Target, a transposase from Bacteroidota (possibly a single domain of it): MKNLHDTLIEITKLTTRIETNYPELYLYLDETPMTIPANNHPDIGIKAMKDYLETLKQLLKHHIETYKNKG
Starting nanobody, numbered sequentially from its first residue: QVQLVESGGGSVQAGGSLRLSCAASGTTSSINIVGWFRQAPGKEREGVAALRTGDGTTYYADSVKGRFTVSLDNAKNTVYLQMNSLKPEDTALYYCAATVFKFFGNRLGLPYIYWGQGTQVTVSA

This is the structural model for those sequences.
């Protein structure tokens, strides 16, 4: 199972990939209000970060699919 | 390893101003975002403002927009929180915090991993 630290690393890698390879999406997402609940419990924090990561993956997938459909 | 030390807290009357400082030391080049948080007695800690160090982009809670400004002095490795038009509800212990991870969106809700000790701000009516 991934721990919180590994999840944060994955988020950072994906954000960097989007910044480097998908600059239109990067600029658009920078304006998107993605809320991460604040909490004092480590286990609850890991769930929120896993949900954030999955949201980013879906946004990137949708972005790529949109480019394919336009082309 | 990052250490954060806040300073500049104190007591002021409503309508007054204070400037908080957050001095960073250690491996400060790894810091991606510095945020300011506050906690009043009996309340949950809340995000106030944040600054992304790479491009200087800033983010503010709605309750402080137009009154507070966050800025960075790279030469001093110090982030400032200029607080103007202070109100009694701004009374709290103010913390600076930092993360080395990258995120999009709501910077105030990020999982910050380095925290300062806090500096008290008291605003009397």
């Amino acid at each position: 199972m991934k721990n919180l630290h590994d999840t944060l690393i994955e988020i950072t890698k994906l954000t960097t990939r989007i910044e480097t390879n998908y600059p239109e999406l990067y600029l658009y997402l920078d304006e998107t209000p993605m809320t991460i609940p604040a909490n004092n419990h480590p286990d609850i924090g890991i769930k929120a970060m896993k949900d954030y990561l999955e949201t980013l993956k879906q946004l990137l997938k949708h972005h790529i699919e949109t480019y394919k459909n336009k082309g | 390893q990052v250490q954060l030390v806040e300073s500049g807290g104190g007591s002021v009357q409503a309508g007054g101003s204070l400037r908080l400082s957050c001095a960073a030391s250690g491996t400060t080049s790894s810091i991606n975002i510095v945020g300011w948080f506050r906690q009043a007695p009996g309340k949950e800690r809340e995000g106030v403002a944040a600054l992304r160090t790479g491009d200087g982009t800033t983010y503010y809670a709605d309750s402080v927009k137009g009154r507070f400004t966050v800025s960075l002095d790279n030469a001093k490795n110090t982030v400032y929180l200029q607080m103007n038009s202070l109100k009694p509800e701004d009374t709290a212990l103010y913390y600076c915090a930092a993360t080395v991870f990258k995120f999009f969106g709501n910077r105030l809700g990020l999982p910050y991993i380095y925290w300062g000790q806090g500096t008290q701000v008291t605003v009397s009516a």

Every structure and every binding effect described here comes from computation; nothing has been measured in a laboratory.

## F103I + F104S

Two neighboring phenylalanines in the nanobody's CDR3 loop change together, one to isoleucine and one to serine. How does predicted binding respond?

The design is a poorer predicted binder, so the starting nanobody remains the parent sequence. There, Phe103 packs against the target's Leu8, Ile11, Met49 and Tyr52. Phe104 packs against Thr15, Ile18, Tyr26, Leu29, Asp30 and Leu56, while its backbone hydrogen-bonds to Tyr52. The model cannot place the new pair reliably, so their contacts are unknown. A likely reason is lost greasy surface, since serine is small and polar, but the two effects cannot be separated.

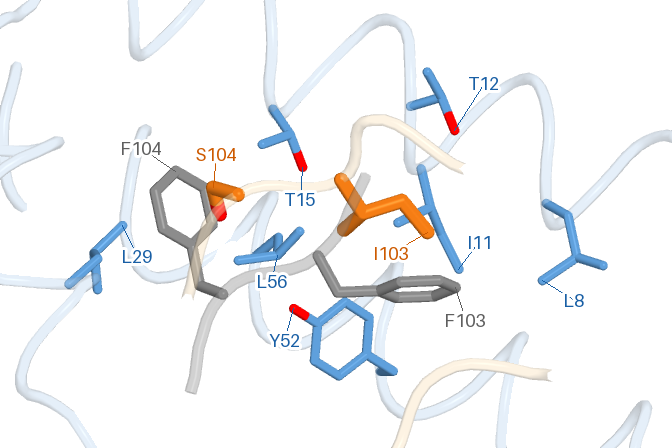
F103I and F104S laid onto the earlier design's pose, near target residues Leu8, Ile11, Thr12, Thr15, Leu29, Tyr52 and Leu56; the old side chains are gray, the new ones orange and the target's residues blue. In every panel, a dashed line is a polar contact in that particular model; the discussion ignores those that don't recur across predictions.

## F101R + R107K

Still in CDR3, Phe101 becomes arginine, and Arg107 becomes lysine, which keeps its positive charge. Is the pair an improvement?

It is a poorer predicted binder, and neither replacement is kept. In the parent sequence, Phe101 packs on the target's Leu8 and Arg107 forms a salt bridge with Asp30. Neither new side chain has a trustworthy modelled position. Arginine's charge may suit the greasy Leu8 badly, though the design does not show which replacement does the harm.

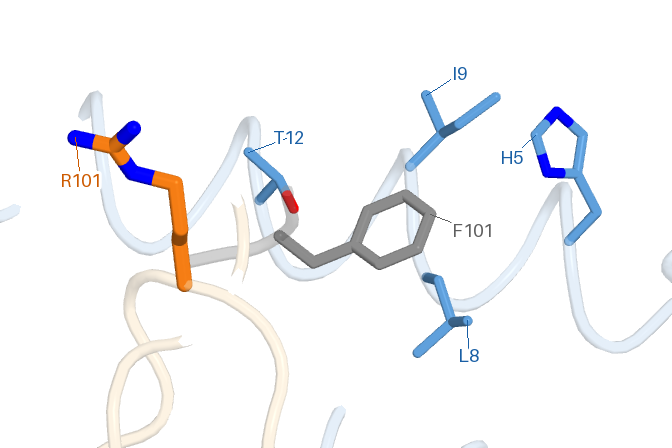
F101R with target residues His5, Leu8, Ile9 and Thr12.

## F101L

What if Phe101 changes alone, and to leucine, which is greasy like phenylalanine but smaller and not aromatic?

This too is a poorer predicted binder, and Phe101 stays. The contact at stake is the packing of Phe101 on the target's Leu8; where Leu101 would sit is not predicted with confidence. Leucine probably offers less surface than the aromatic ring. Because this is a single replacement, the loss belongs to position 101 itself.

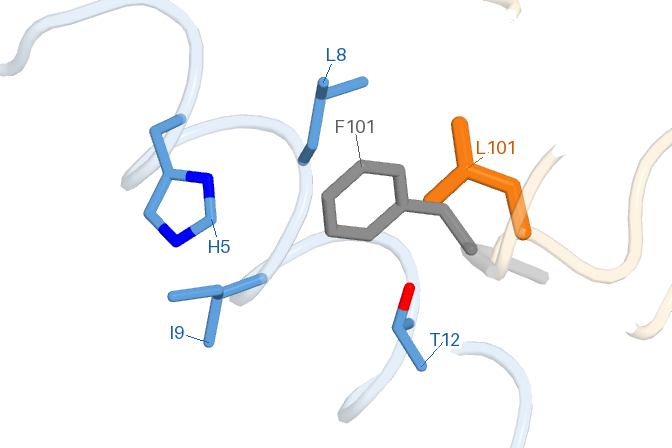
F101L laid onto the earlier design's pose, with target residues His5, Leu8, Ile9 and Thr12.

## V100T + F103L

Two more CDR3 positions change: Val100 to threonine, and Phe103 to leucine. Where does this leave the design?

It is a better predicted binder, and both replacements carry forward in a new parent sequence. Val100 has no steady contact with the target, and Thr100 only grazes Thr12. Leu103 still packs on Leu8, Ile11 and Tyr52, but exchanges Met49 for Ile36. Elsewhere, Phe104 no longer packs on Ile18, and the nanobody's Asp55 is no longer close to the target's Asp30, a pairing of like charges. Losing that repulsion may help, but the gain cannot be assigned to either replacement.

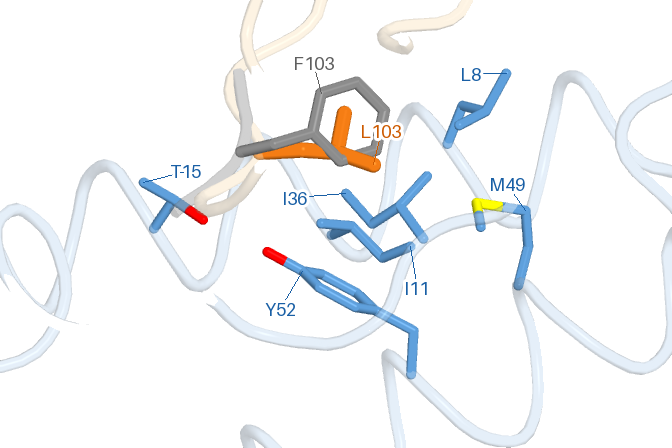
F103L with target residues Leu8, Ile11, Thr15, Ile36, Met49 and Tyr52.

## R52P + K102R

Now Arg52, in CDR2, becomes proline while Lys102, in CDR3, becomes arginine. What do the two do together?

The design is a much poorer predicted binder, so Arg52 and Lys102 return. Arg52 forms a salt bridge with the target's Asp30. Lys102 forms another with Glu19, packs on Thr12 and Thr15, and hydrogen-bonds to both through its backbone. The model offers no dependable position for either new residue. Proline has no charge to offer Asp30, which is a plausible part of the loss, but the share due to K102R remains unknown.

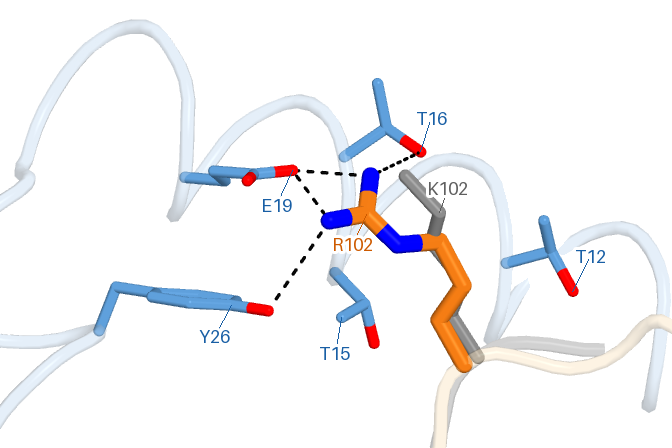
K102R with target residues Thr12, Thr15, Thr16, Glu19 and Tyr26.

## G105L

Gly105, in CDR3, has no side chain. What happens when it gains leucine's bulky, greasy one?

The result is a much poorer predicted binder, and glycine is retained. In the parent sequence, Gly105 lies lightly against Pro33, Met34 and Ile36, in a loop of the target. The placement of Leu105 is too uncertain to list its contacts. The added bulk may simply crowd a spot where the two chains already meet.

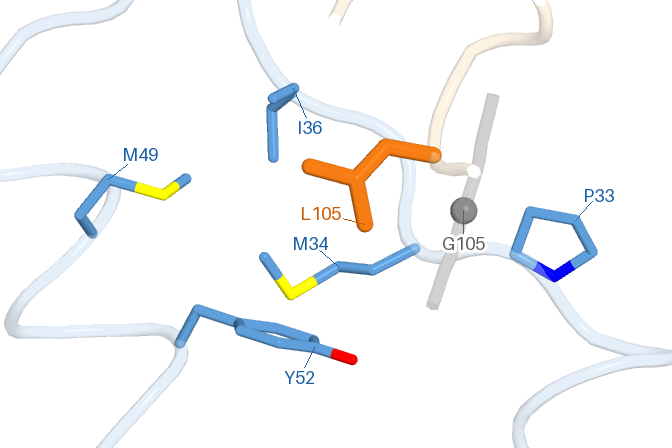
G105L with target residues Pro33, Met34, Ile36, Met49 and Tyr52.

## T100N + F104L

In CDR3, Thr100 becomes asparagine and Phe104 becomes leucine. Does leucine serve at 104 as it does at 103?

This design is a much poorer predicted binder, and the parent sequence is unchanged. Thr100 makes only a slight contact with Thr12. Phe104 does far more: it packs on Thr15, Tyr26, Leu29, Asp30, Met34 and Leu56, and its backbone hydrogen-bonds to Tyr52. Neither new residue is confidently placed. Leucine is smaller than phenylalanine and may fill this site less well, though T100N could also contribute.

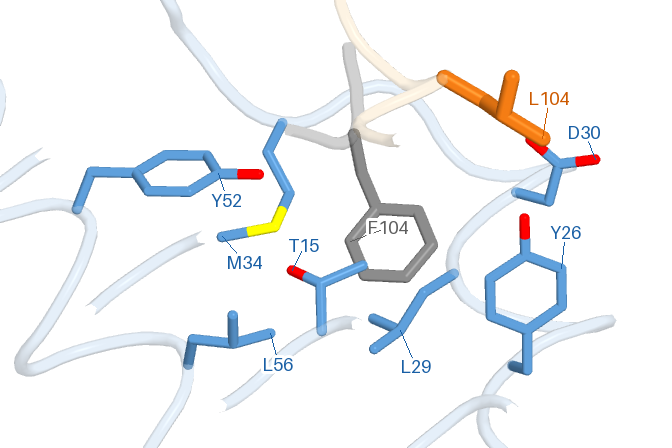
F104L laid onto the earlier design's pose, with target residues Thr15, Tyr26, Leu29, Asp30, Met34, Tyr52 and Leu56.

## I33D

Ile33 sits in CDR1. What follows when this greasy residue becomes a negatively charged aspartate?

The design is a much better predicted binder, and I33D joins V100T and F103L in the parent sequence. Yet neither Ile33 nor Asp33 makes steady contact with the target. The listed change is elsewhere, and it is a loss: Arg107 no longer forms its salt bridge with Asp30. The contacts therefore do not explain the gain. The replacement acts alone, so the improvement is its own, but the cause stays open.

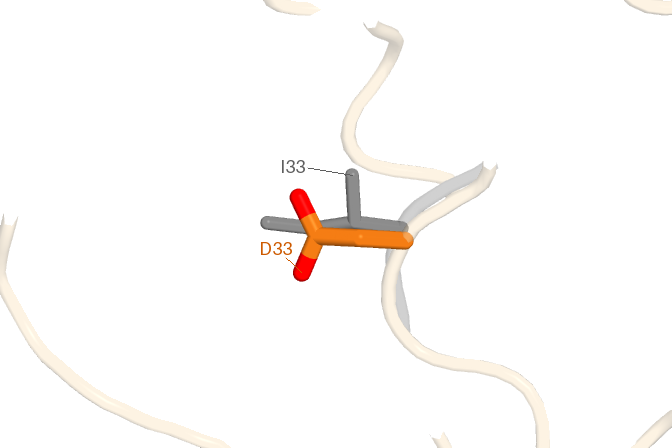
I33D, with no target residue close enough to be drawn.

## F104V

Phe104 changes alone this time, to valine, a much smaller greasy residue. Is greasiness enough?

It is a much poorer predicted binder, and phenylalanine stays. Phe104 packs on Thr15, Ile18, Tyr26, Leu29, Asp30 and Leu56; Val104 keeps only Tyr26 and Leu29, along with the backbone hydrogen bond to Tyr52. Around it, Arg52 trades its salt bridge with Asp30 for a hydrogen bond to Tyr26, Arg107 forms a salt bridge with Asp30, and the nanobody's Asp55 comes near Glu19, another negative charge. Valine is probably too small to fill the space the ring occupied.

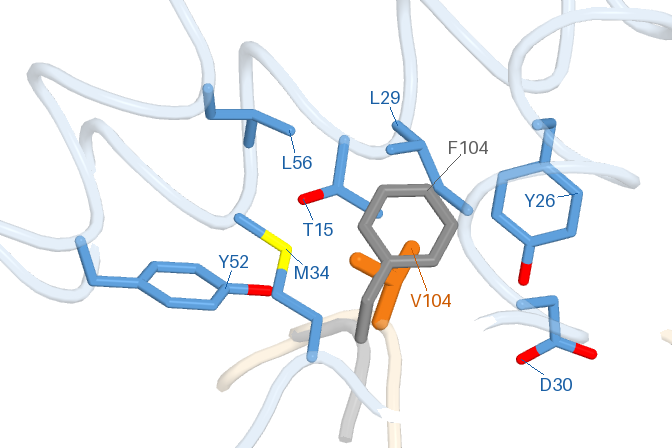
F104V with target residues Thr15, Tyr26, Leu29, Asp30, Met34, Tyr52 and Leu56.

## R52K + G105L

Arg52 becomes lysine, keeping its positive charge, and Gly105 again becomes leucine, now in the newer parent sequence. How does the pair fare?

It is a poorer predicted binder, and neither replacement is kept. Lys52 preserves the salt bridge with the target's Asp30. Leu105 packs on Met34, Ile36 and Tyr52, where Gly105 barely met Pro33, Met34 and Ile36, and the backbones of Phe104 and Met34 gain a hydrogen bond. More contacts, then, do not bring better predicted binding. Crowding by leucine is again possible, but R52K may share the blame.

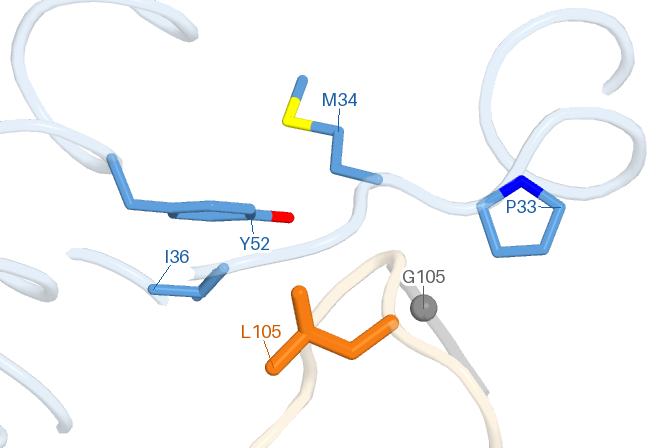
G105L with target residues Pro33, Met34, Ile36 and Tyr52.

## L103Y

Leu103 becomes tyrosine, restoring an aromatic ring at this CDR3 position but adding a hydroxyl group. What is the effect?

The design is a much poorer predicted binder, so Leu103 remains. Leu103 packs on the target's Leu8, Ile11 and Tyr52, whereas Tyr103 has no reliably modelled position. Tyrosine is both larger and more polar than leucine, and either property may suit this mostly greasy patch poorly.

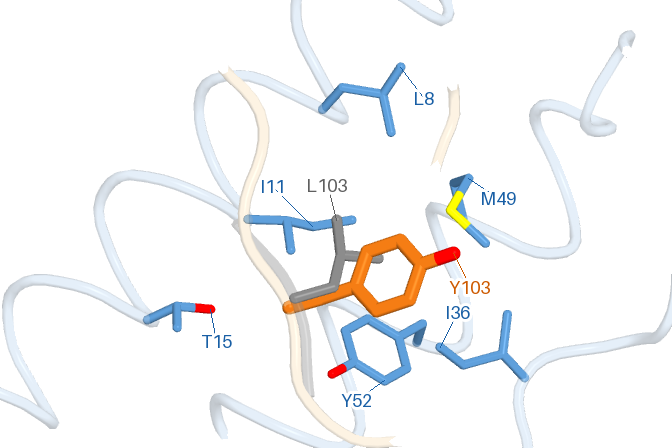
L103Y with target residues Leu8, Ile11, Thr15, Ile36, Met49 and Tyr52.

## R52D

What if Arg52, in CDR2, has its charge reversed by a change to aspartate?

This is a much poorer predicted binder, and arginine is restored. Arg52 forms a salt bridge with the target's Asp30. The pose of Asp52 is uncertain, but the chemistry suggests a reason: a negative side chain cannot make that bridge, and would tend to repel Asp30.

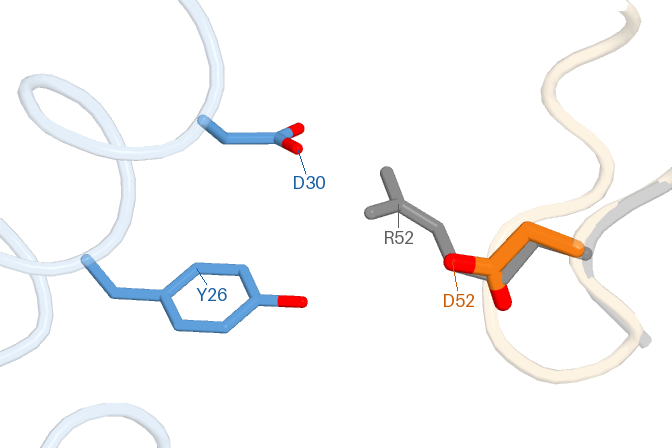
R52D laid onto the earlier design's pose, with target residues Tyr26 and Asp30.

## F104Y

Tyrosine keeps the ring of Phe104 and adds one hydroxyl group. Does position 104 accept it?

The design is a much poorer predicted binder, and Phe104 stays. Tyr104 still packs on Thr15, Tyr26 and Leu29, and its backbone still hydrogen-bonds to Tyr52, but packing on Ile18, Asp30 and Leu56 disappears. The salt bridge to Asp30 passes from Arg52 to Arg107. The extra polar group probably fits poorly in a largely greasy site.

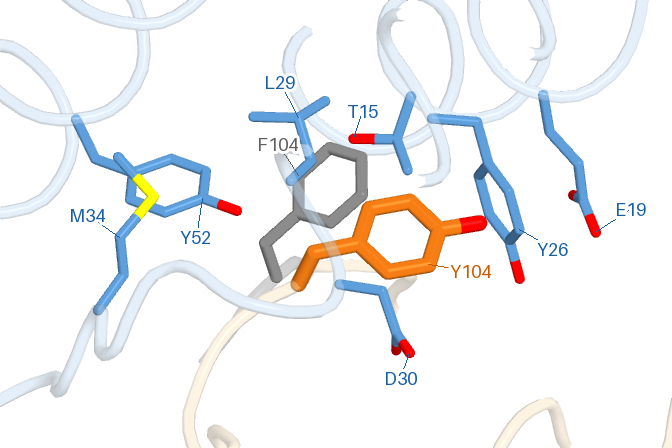
F104Y with target residues Thr15, Glu19, Tyr26, Leu29, Asp30, Met34 and Tyr52.

## L103I + G105V

Leu103 becomes isoleucine, similar in size but different in shape, while Gly105 becomes valine. Do these CDR3 replacements help?

Together they make a poorer predicted binder, and both are dropped. Ile103 keeps Ile11 and Tyr52 but loses Leu8. Val105 packs on Met34 and Ile36, the backbones of Phe104 and Asn106 each hydrogen-bond to that of Met34, and the side chain of Asn106 hydrogen-bonds to the backbone of Ile36. The lost Leu8 contact may outweigh these gains, though the effects cannot be divided between the two positions.

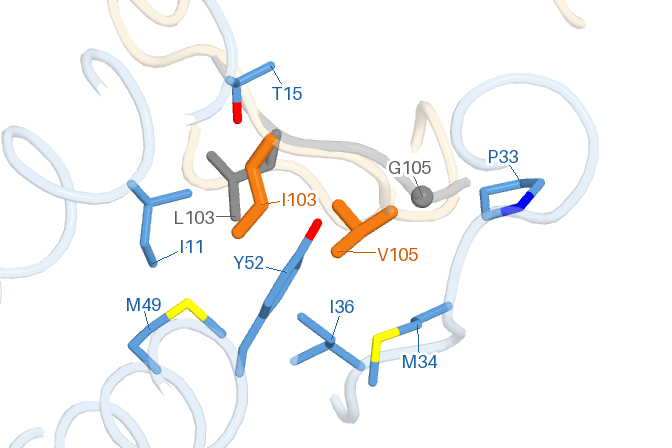
L103I and G105V with target residues Ile11, Thr15, Pro33, Met34, Ile36, Met49 and Tyr52.

## G105S + L110V

Gly105 becomes serine, a small polar residue, and Leu110, also in CDR3, becomes the slightly smaller valine. What changes?

The design is a much poorer predicted binder, and the parent sequence stands. Gly105 touches Pro33, Met34 and Ile36 only lightly, and Leu110 does the same with Ile36. Neither replacement is placed with confidence. Such slight contacts do not explain so large a drop, nor show which replacement matters more.

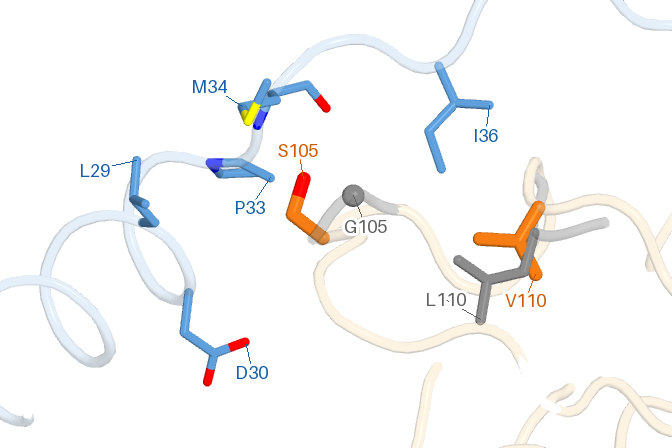
G105S and L110V laid onto the earlier design's pose, with target residues Leu29, Asp30, Pro33, Met34 and Ile36.

## K102P

Lys102, in CDR3, becomes proline, which is rigid and uncharged. How does the interface respond?

It is a much poorer predicted binder, and Lys102 stays. Lysine's salt bridge with Glu19, its packing on Thr12 and its backbone hydrogen bonds to Thr12 and Thr15 all go. Pro102 packs on Thr15 and Tyr26, with a backbone hydrogen bond to Tyr52. The whole pose shifts: Phe101 leaves His5 for Ile11, Met49 and Tyr52, while Leu103 loses Ile11 and Tyr52. Losing the positive charge that pairs with Glu19 is a likely contributor.

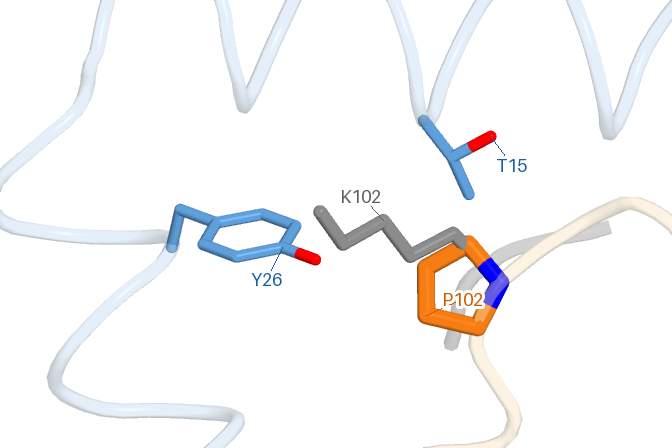
K102P, with the old binder laid onto the new pose, and target residues Thr15 and Tyr26.

## The resulting design

The best design carries I33D, V100T and F103L, and is a much better predicted binder than the starting nanobody.

Best nanobody: QVQLVESGGGSVQAGGSLRLSCAASGTTSSINDVGWFRQAPGKEREGVAALRTGDGTTYYADSVKGRFTVSLDNAKNTVYLQMNSLKPEDTALYYCAATTFKLFGNRLGLPYIYWGQGTQVTVSA

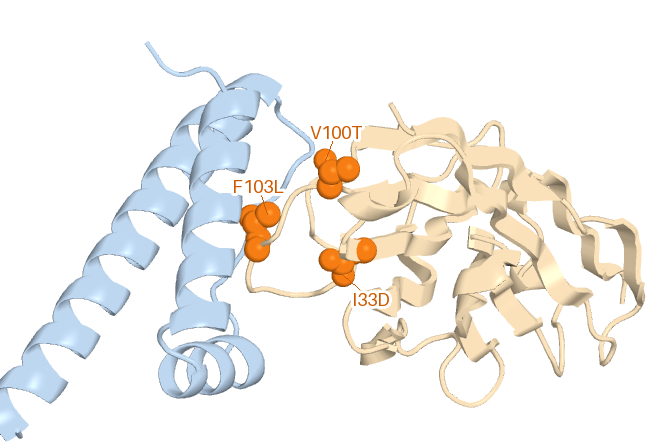
The whole final complex, with the target pale blue, the binder pale orange, and the side chains that differ from the start shown as orange spheres.

## What this target wants from a binder

The predictions favor a greasy CDR3 flanked by positive charges. Position 104 is the clearest case: phenylalanine sits among Thr15, Ile18, Tyr26, Leu29, Asp30 and Leu56, and both valine and tyrosine fare much worse alone. The site appears to want a full aromatic ring without a hydroxyl. Phenylalanine is also favored at 101, against His5 and Leu8, where leucine alone is poorer.

At 103, leucine is the best choice seen, facing Leu8, Ile11 and Tyr52. Tyrosine is clearly disfavored there; the cases for leucine over phenylalanine or isoleucine rest on paired replacements. V100T likewise arrived with F103L, so its own value is unknown.

Positive charges suit the target's acidic residues: Arg52 pairs with Asp30, and Lys102 with Glu19. Aspartate at 52 and proline at 102 are best avoided. Lysine at 52 keeps the bridge, but was tried only alongside G105L.

At 105 the predictions favor glycine. Leucine alone is much poorer, and valine and serine also appear in poorer designs, though with partners. Extra contacts there are no guarantee of a gain.

Finally, aspartate at 33 is strongly favored without touching the target, a reminder that visible contacts do not account for everything the predictions reward.